The target is cystatin B from Sauria.

Target sequence: MLCGGTSAARPATKETQQMADEVKPQLEEKEGKKFDVFTAVEFKTQVVAGTNYFIKVHVGNDEFMHLRVFRSLPHENKPLSLHSYQSSKTKHDELAFF

Starting nanobody, numbered sequentially along its chain: QVQLQESGGGLVQAGGSLRLSCTTSGLKYPISTLSWFRQAPGEEREFVGAIDSIIERTDYADSVKGRFTISRDNAKNTFYLQMNSLKTEDTAVYYCAARLFGKNPAESQKRYWGQGTQVTVSS

All structures and binding effects described here come from computation, not measurement.

## Candidate 1

What does F101L+G102Q do in the binder's CDR3?

Result: Predicted affinity falls. F101 lies against the target's helix at E15, Q18 and M19, while the G102 backbone hydrogen-bonds to E22. The variant has no reliable pose, and either swap could be responsible.

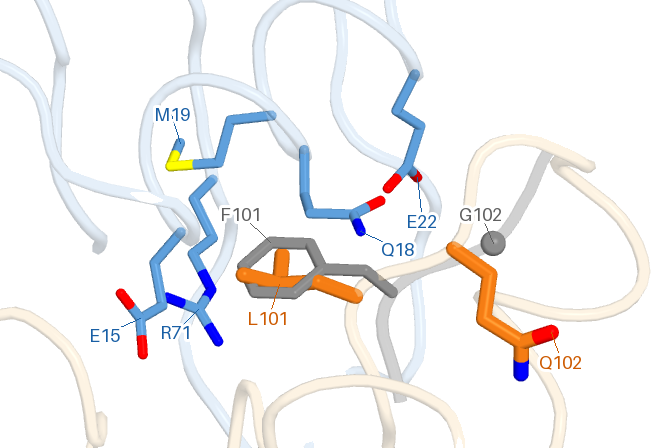
F101L+G102Q near target E15, Q18, M19 and E22, with old side chains gray, new ones orange and target residues blue. Dashes in these pictures mark polar contacts in a single prediction; only those that persist from model to model count as bonds in the text.

## Candidate 2

How does G102A+P105Y fare in the same loop?

Result: Predicted binding is essentially unchanged. Alanine keeps the backbone bond to target E22, and tyrosine takes over proline's contact with target P79. Binder S108 loses its hydrogen bond to E22.

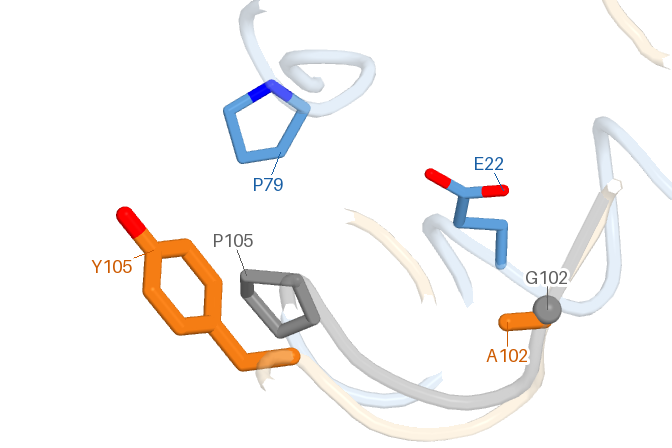
G102A+P105Y with target E22 and P79.

## Candidate 3

What if a CDR1 swap accompanies the tyrosine, as P30K+P105Y?

Result: Predicted affinity rises sharply, making this the best design so far. P30 touches only target Q18; lysine also reaches K14 and E15, and its backbone hydrogen-bonds to Q18. Y105 again meets target P79. The previous candidate's neutral outcome points toward P30K, though neither swap is isolated here.

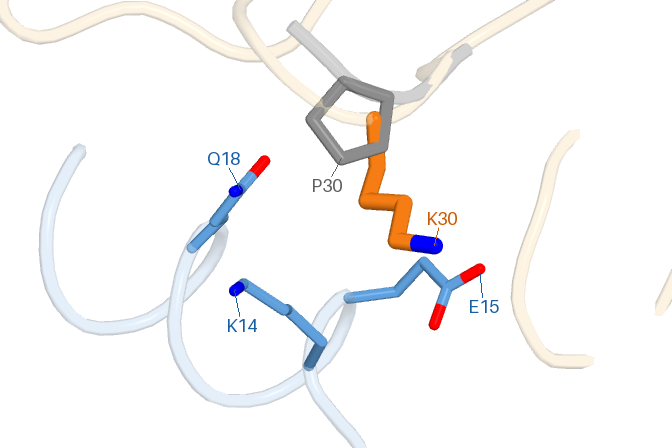
P30K beside target K14, E15 and Q18.

## Candidate 4

What happens with S53M in CDR2?

Result: Predicted binding is much weaker, with no dependable pose. Serine hydrogen-bonds to R71, on a target strand, through both backbone and side chain. Methionine lacks the hydroxyl and is probably too bulky here.

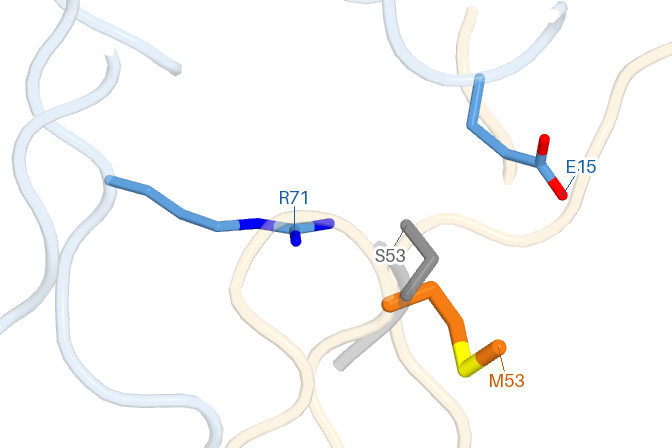
S53M laid onto the earlier design's pose, with target E15 and R71.

## Candidate 5

How does D52L+G102R, spanning CDR2 and CDR3, compare?

Result: The predicted effect is strongly negative, and no convincing pose emerges. Leucine cannot replace D52's salt bridge with target R71, while arginine adds bulk where glycine bonds to target E22. Either could matter.

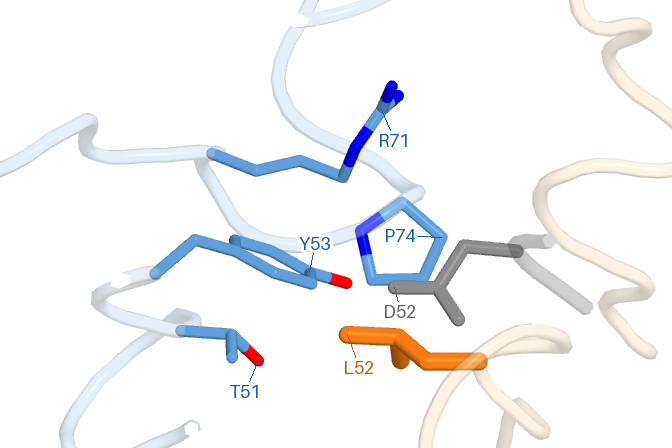
D52L with target T51, Y53, R71 and P74.

## Candidate 6

What does shortening the CDR1 lysine with K30A do?

Result: Predicted affinity rises steeply, and this becomes the best design so far. Alanine gives up lysine's packing against target K14, E15 and Q18 but keeps the backbone bond to Q18. Binder D59 gains a bond to target H75's backbone. Removing a flexible, positive side chain near K14 may help.

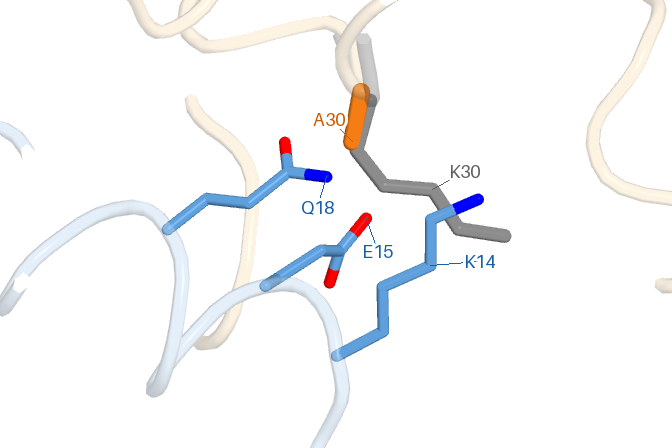
K30A beside target K14, E15 and Q18.

## Candidate 7

What about A30P, which restores the starting residue?

Result: Predicted binding is far weaker, and the pose becomes uncertain. Lysine and alanine both make a backbone bond to target Q18. Proline has no amide hydrogen to donate and constrains the loop, which plausibly explains why it fares worse.

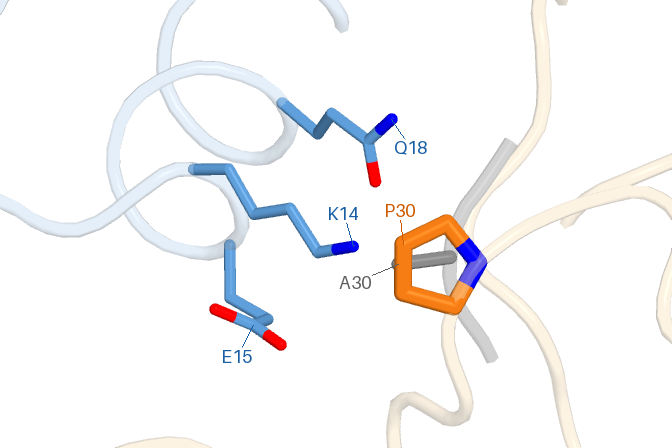
A30P beside target K14, E15 and Q18.

## Candidate 8

How does the design respond to Y29F+F101A?

Result: Predicted affinity falls sharply, with no reliable pose. Y29, in CDR1, rests against target Q18 and loses only its hydroxyl. F101 loses the whole ring covering target E15, Q18, M19 and L80, making it the likelier, though unproven, cause.

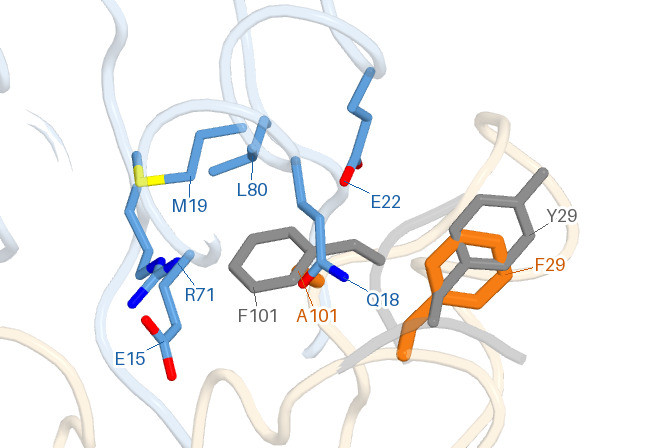
Y29F+F101A with target E15, Q18, M19 and L80.

## Candidate 9

What comes of S32N+I55V, in CDR1 and CDR2?

Result: The predicted effect is positive, and both swaps join the best design so far. Asparagine preserves serine's backbone and side-chain bonds to target R71. Isoleucine touches target T51, whereas the smaller valine settles against T45 and Y53 on the strands. Binder R72 loses a salt bridge to target E15. Neither swap can take sole credit.

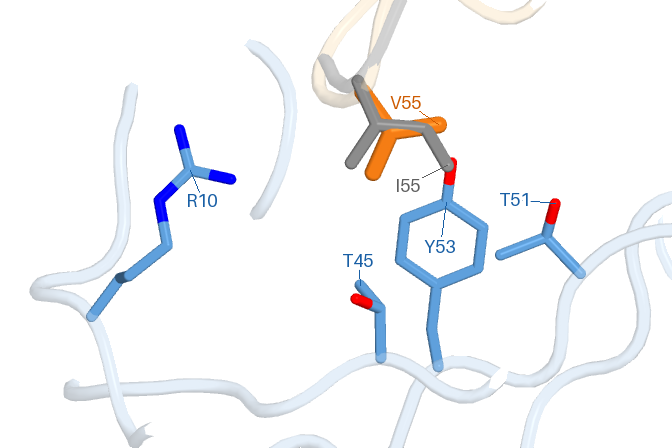
I55V among target T45, T51 and Y53.

## Candidate 10

What follows from V55T+K103N?

Result: Predicted binding is much weaker. Threonine, valine's polar look-alike, keeps target Y53 but loses T45, and binder S53 loses its bonds to target R71. In CDR3, K103 only grazes target P25, and asparagine finds no stable partner. Polarity at 55 may be the problem, but it is not tested alone.

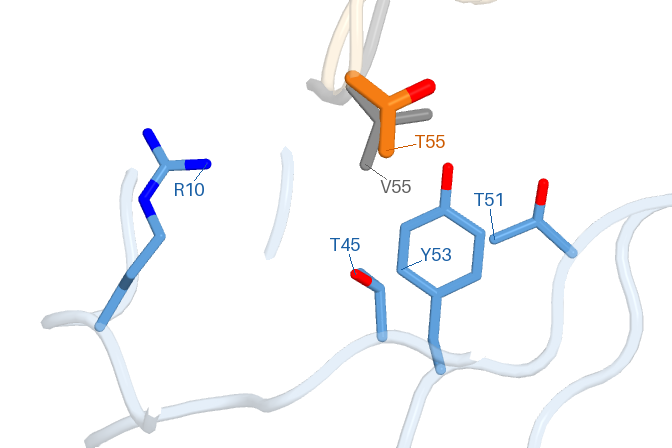
V55T among target T45, T51 and Y53.

## Candidate 11

What does D59A do in CDR2?

Result: Predicted affinity holds about level, so D59 stays. Aspartate touches target P74 and hydrogen-bonds to H75; alanine merely touches H75. Binder R57 also sheds some contacts. The lost bonds apparently contribute little, perhaps because water can substitute for them.

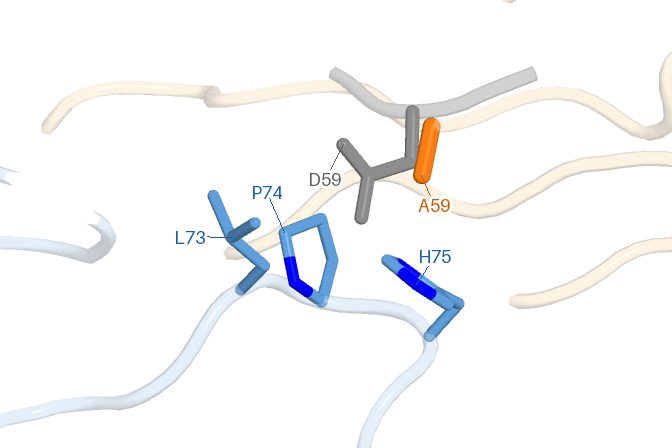
D59A near target L73, P74 and H75.

## Candidate 12

How does R57L+D59K perform?

Result: Predicted affinity falls. R57, in CDR2, hydrogen-bonds to target T51 and the backbone of V48 and G50, and lies against L73 and P74. Leucine retains only P74, and K59 only H75. Since D59A is tolerated, losing arginine's reach is a plausible cause, although the lysine may contribute.

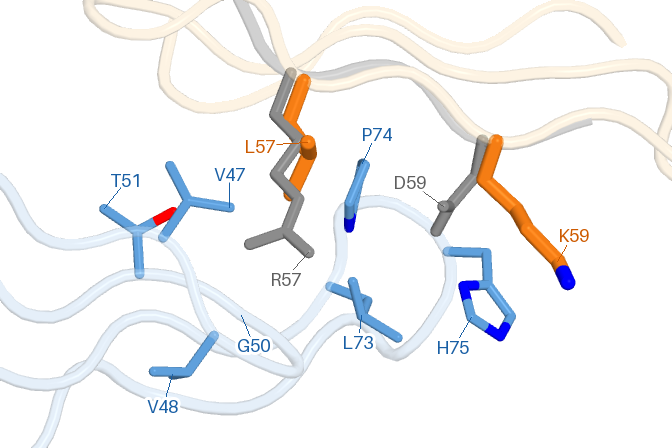
R57L+D59K with target V48, G50, T51, L73, P74 and H75.

## Candidate 13

What about larger side chains in CDR2, with V55L+D59Y?

Result: The predicted effect is negative. Leucine keeps target T45 but loses Y53. Tyrosine trades aspartate's bonds to target H75 for contact with L73 and P74, while binder R57 leaves G50 and L73. The added bulk may displace the loop.

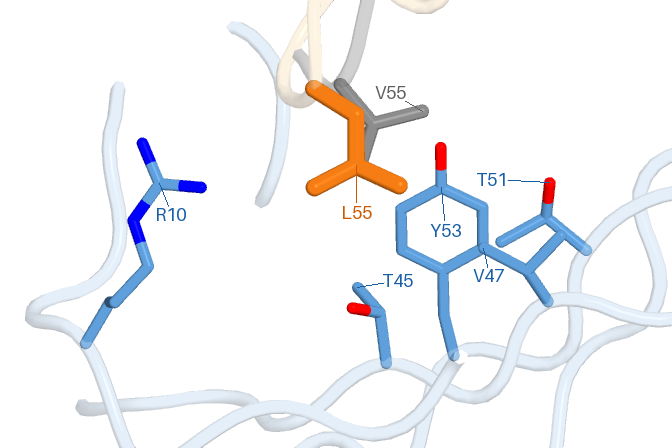
V55L among target T45, T51 and Y53.

## Candidate 14

How does T58R+S108D affect the design?

Result: The predicted effect is neutral, and neither swap is kept. Position 58 in CDR2 just brushes target P74 with either side chain. D108 in CDR3 retains serine's contact with target E22, bringing like charges together without an evident net cost.

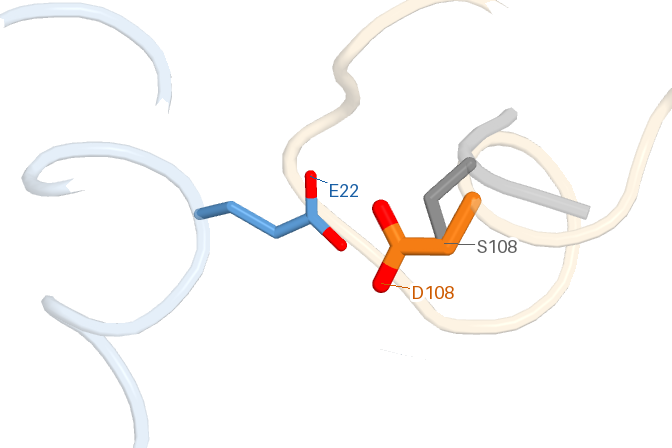
S108D beside target E22.

## Candidate 15

What does F101Q do on its own?

Result: Predicted affinity falls steeply, leaving no trustworthy pose. Glutamine replaces the ring spanning target E15, Q18, M19 and L80 with a flexible, polar side chain. Together with the leucine and alanine candidates, this suggests the patch needs a broad hydrophobic surface.

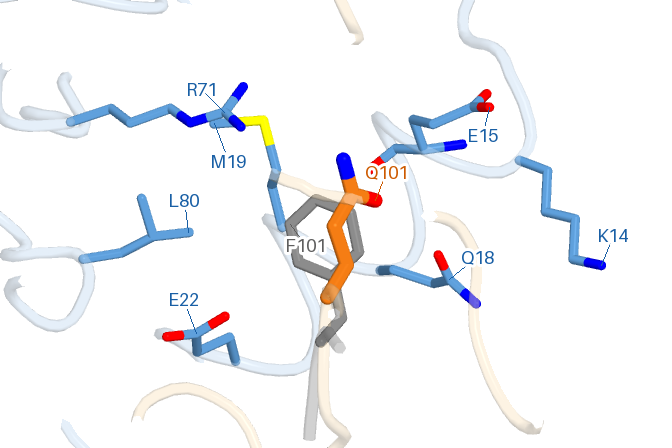
F101Q with target E15, Q18, M19 and L80.

## Candidate 16

What happens when CDR2 receives A50W+S53W?

Result: Predicted binding is far weaker, with no credible pose. A50 sits against target P74, and S53 bonds to target R71. Tryptophan probably crowds one or both sites, consistent with S53M.

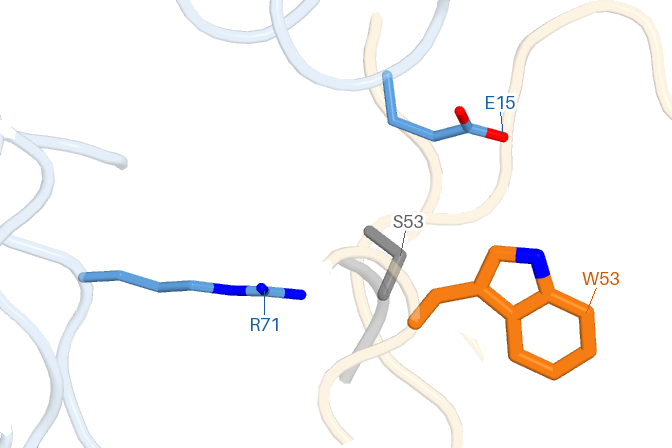
S53W with target E15 and R71.

## Candidate 17

How does T58M+S108K compare?

Result: The predicted effect is strongly negative, and no pose is well supported. T58 scarcely reaches target P74, and S108 touches target E22, which lysine might be expected to attract. The contacts do not explain this outcome.

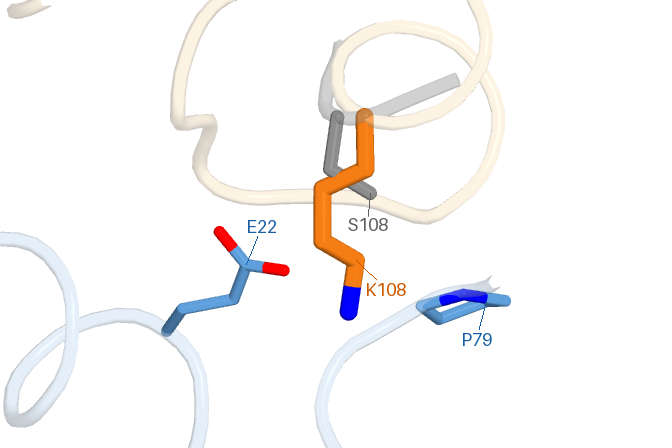
S108K with target E22 and P79.

## What this target favors

The best design overall is candidate 9, carrying P30A+S32N+I55V+P105Y. Its modelled interface is confident, and its predicted binding is much stronger than the starting nanobody's.

Final sequence: QVQLQESGGGLVQAGGSLRLSCTTSGLKYAINTLSWFRQAPGEEREFVGAIDSIVERTDYADSVKGRFTISRDNAKNTFYLQMNSLKTEDTAVYYCAARLFGKNYAESQKRYWGQGTQVTVSS

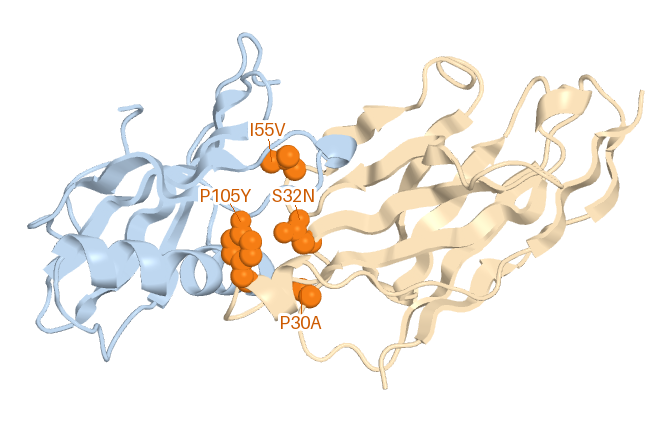
The final complex, with the target pale blue, the binder pale orange and side chains that differ from the start as orange spheres.

Along the target's E15–E22 helical face, the predictions favor binder F101's aromatic ring over M19 and a small residue at 30 whose backbone can bond to Q18. Glycine at 102, or apparently alanine, supplies the backbone bond to E22.

Around target R71, they favor a polar cluster: binder N32, acidic D52 and small S53. The target's strands suit hydrophobic I54 and compact V55, while long, hydrogen-bonding R57 reaches the V48–G50 loop. Small A50 sits against target P74, and Y105 meets P79. Binder 59 tolerates alanine, and 58 and 108 tolerate some changes but not others.

The predictions argue against proline at 30, losing the ring at 101 and bulk at 53. With less certainty, because the swaps come in pairs, they also disfavor leucine at 52 or 57, threonine or leucine at 55, and large side chains at 50 or 102.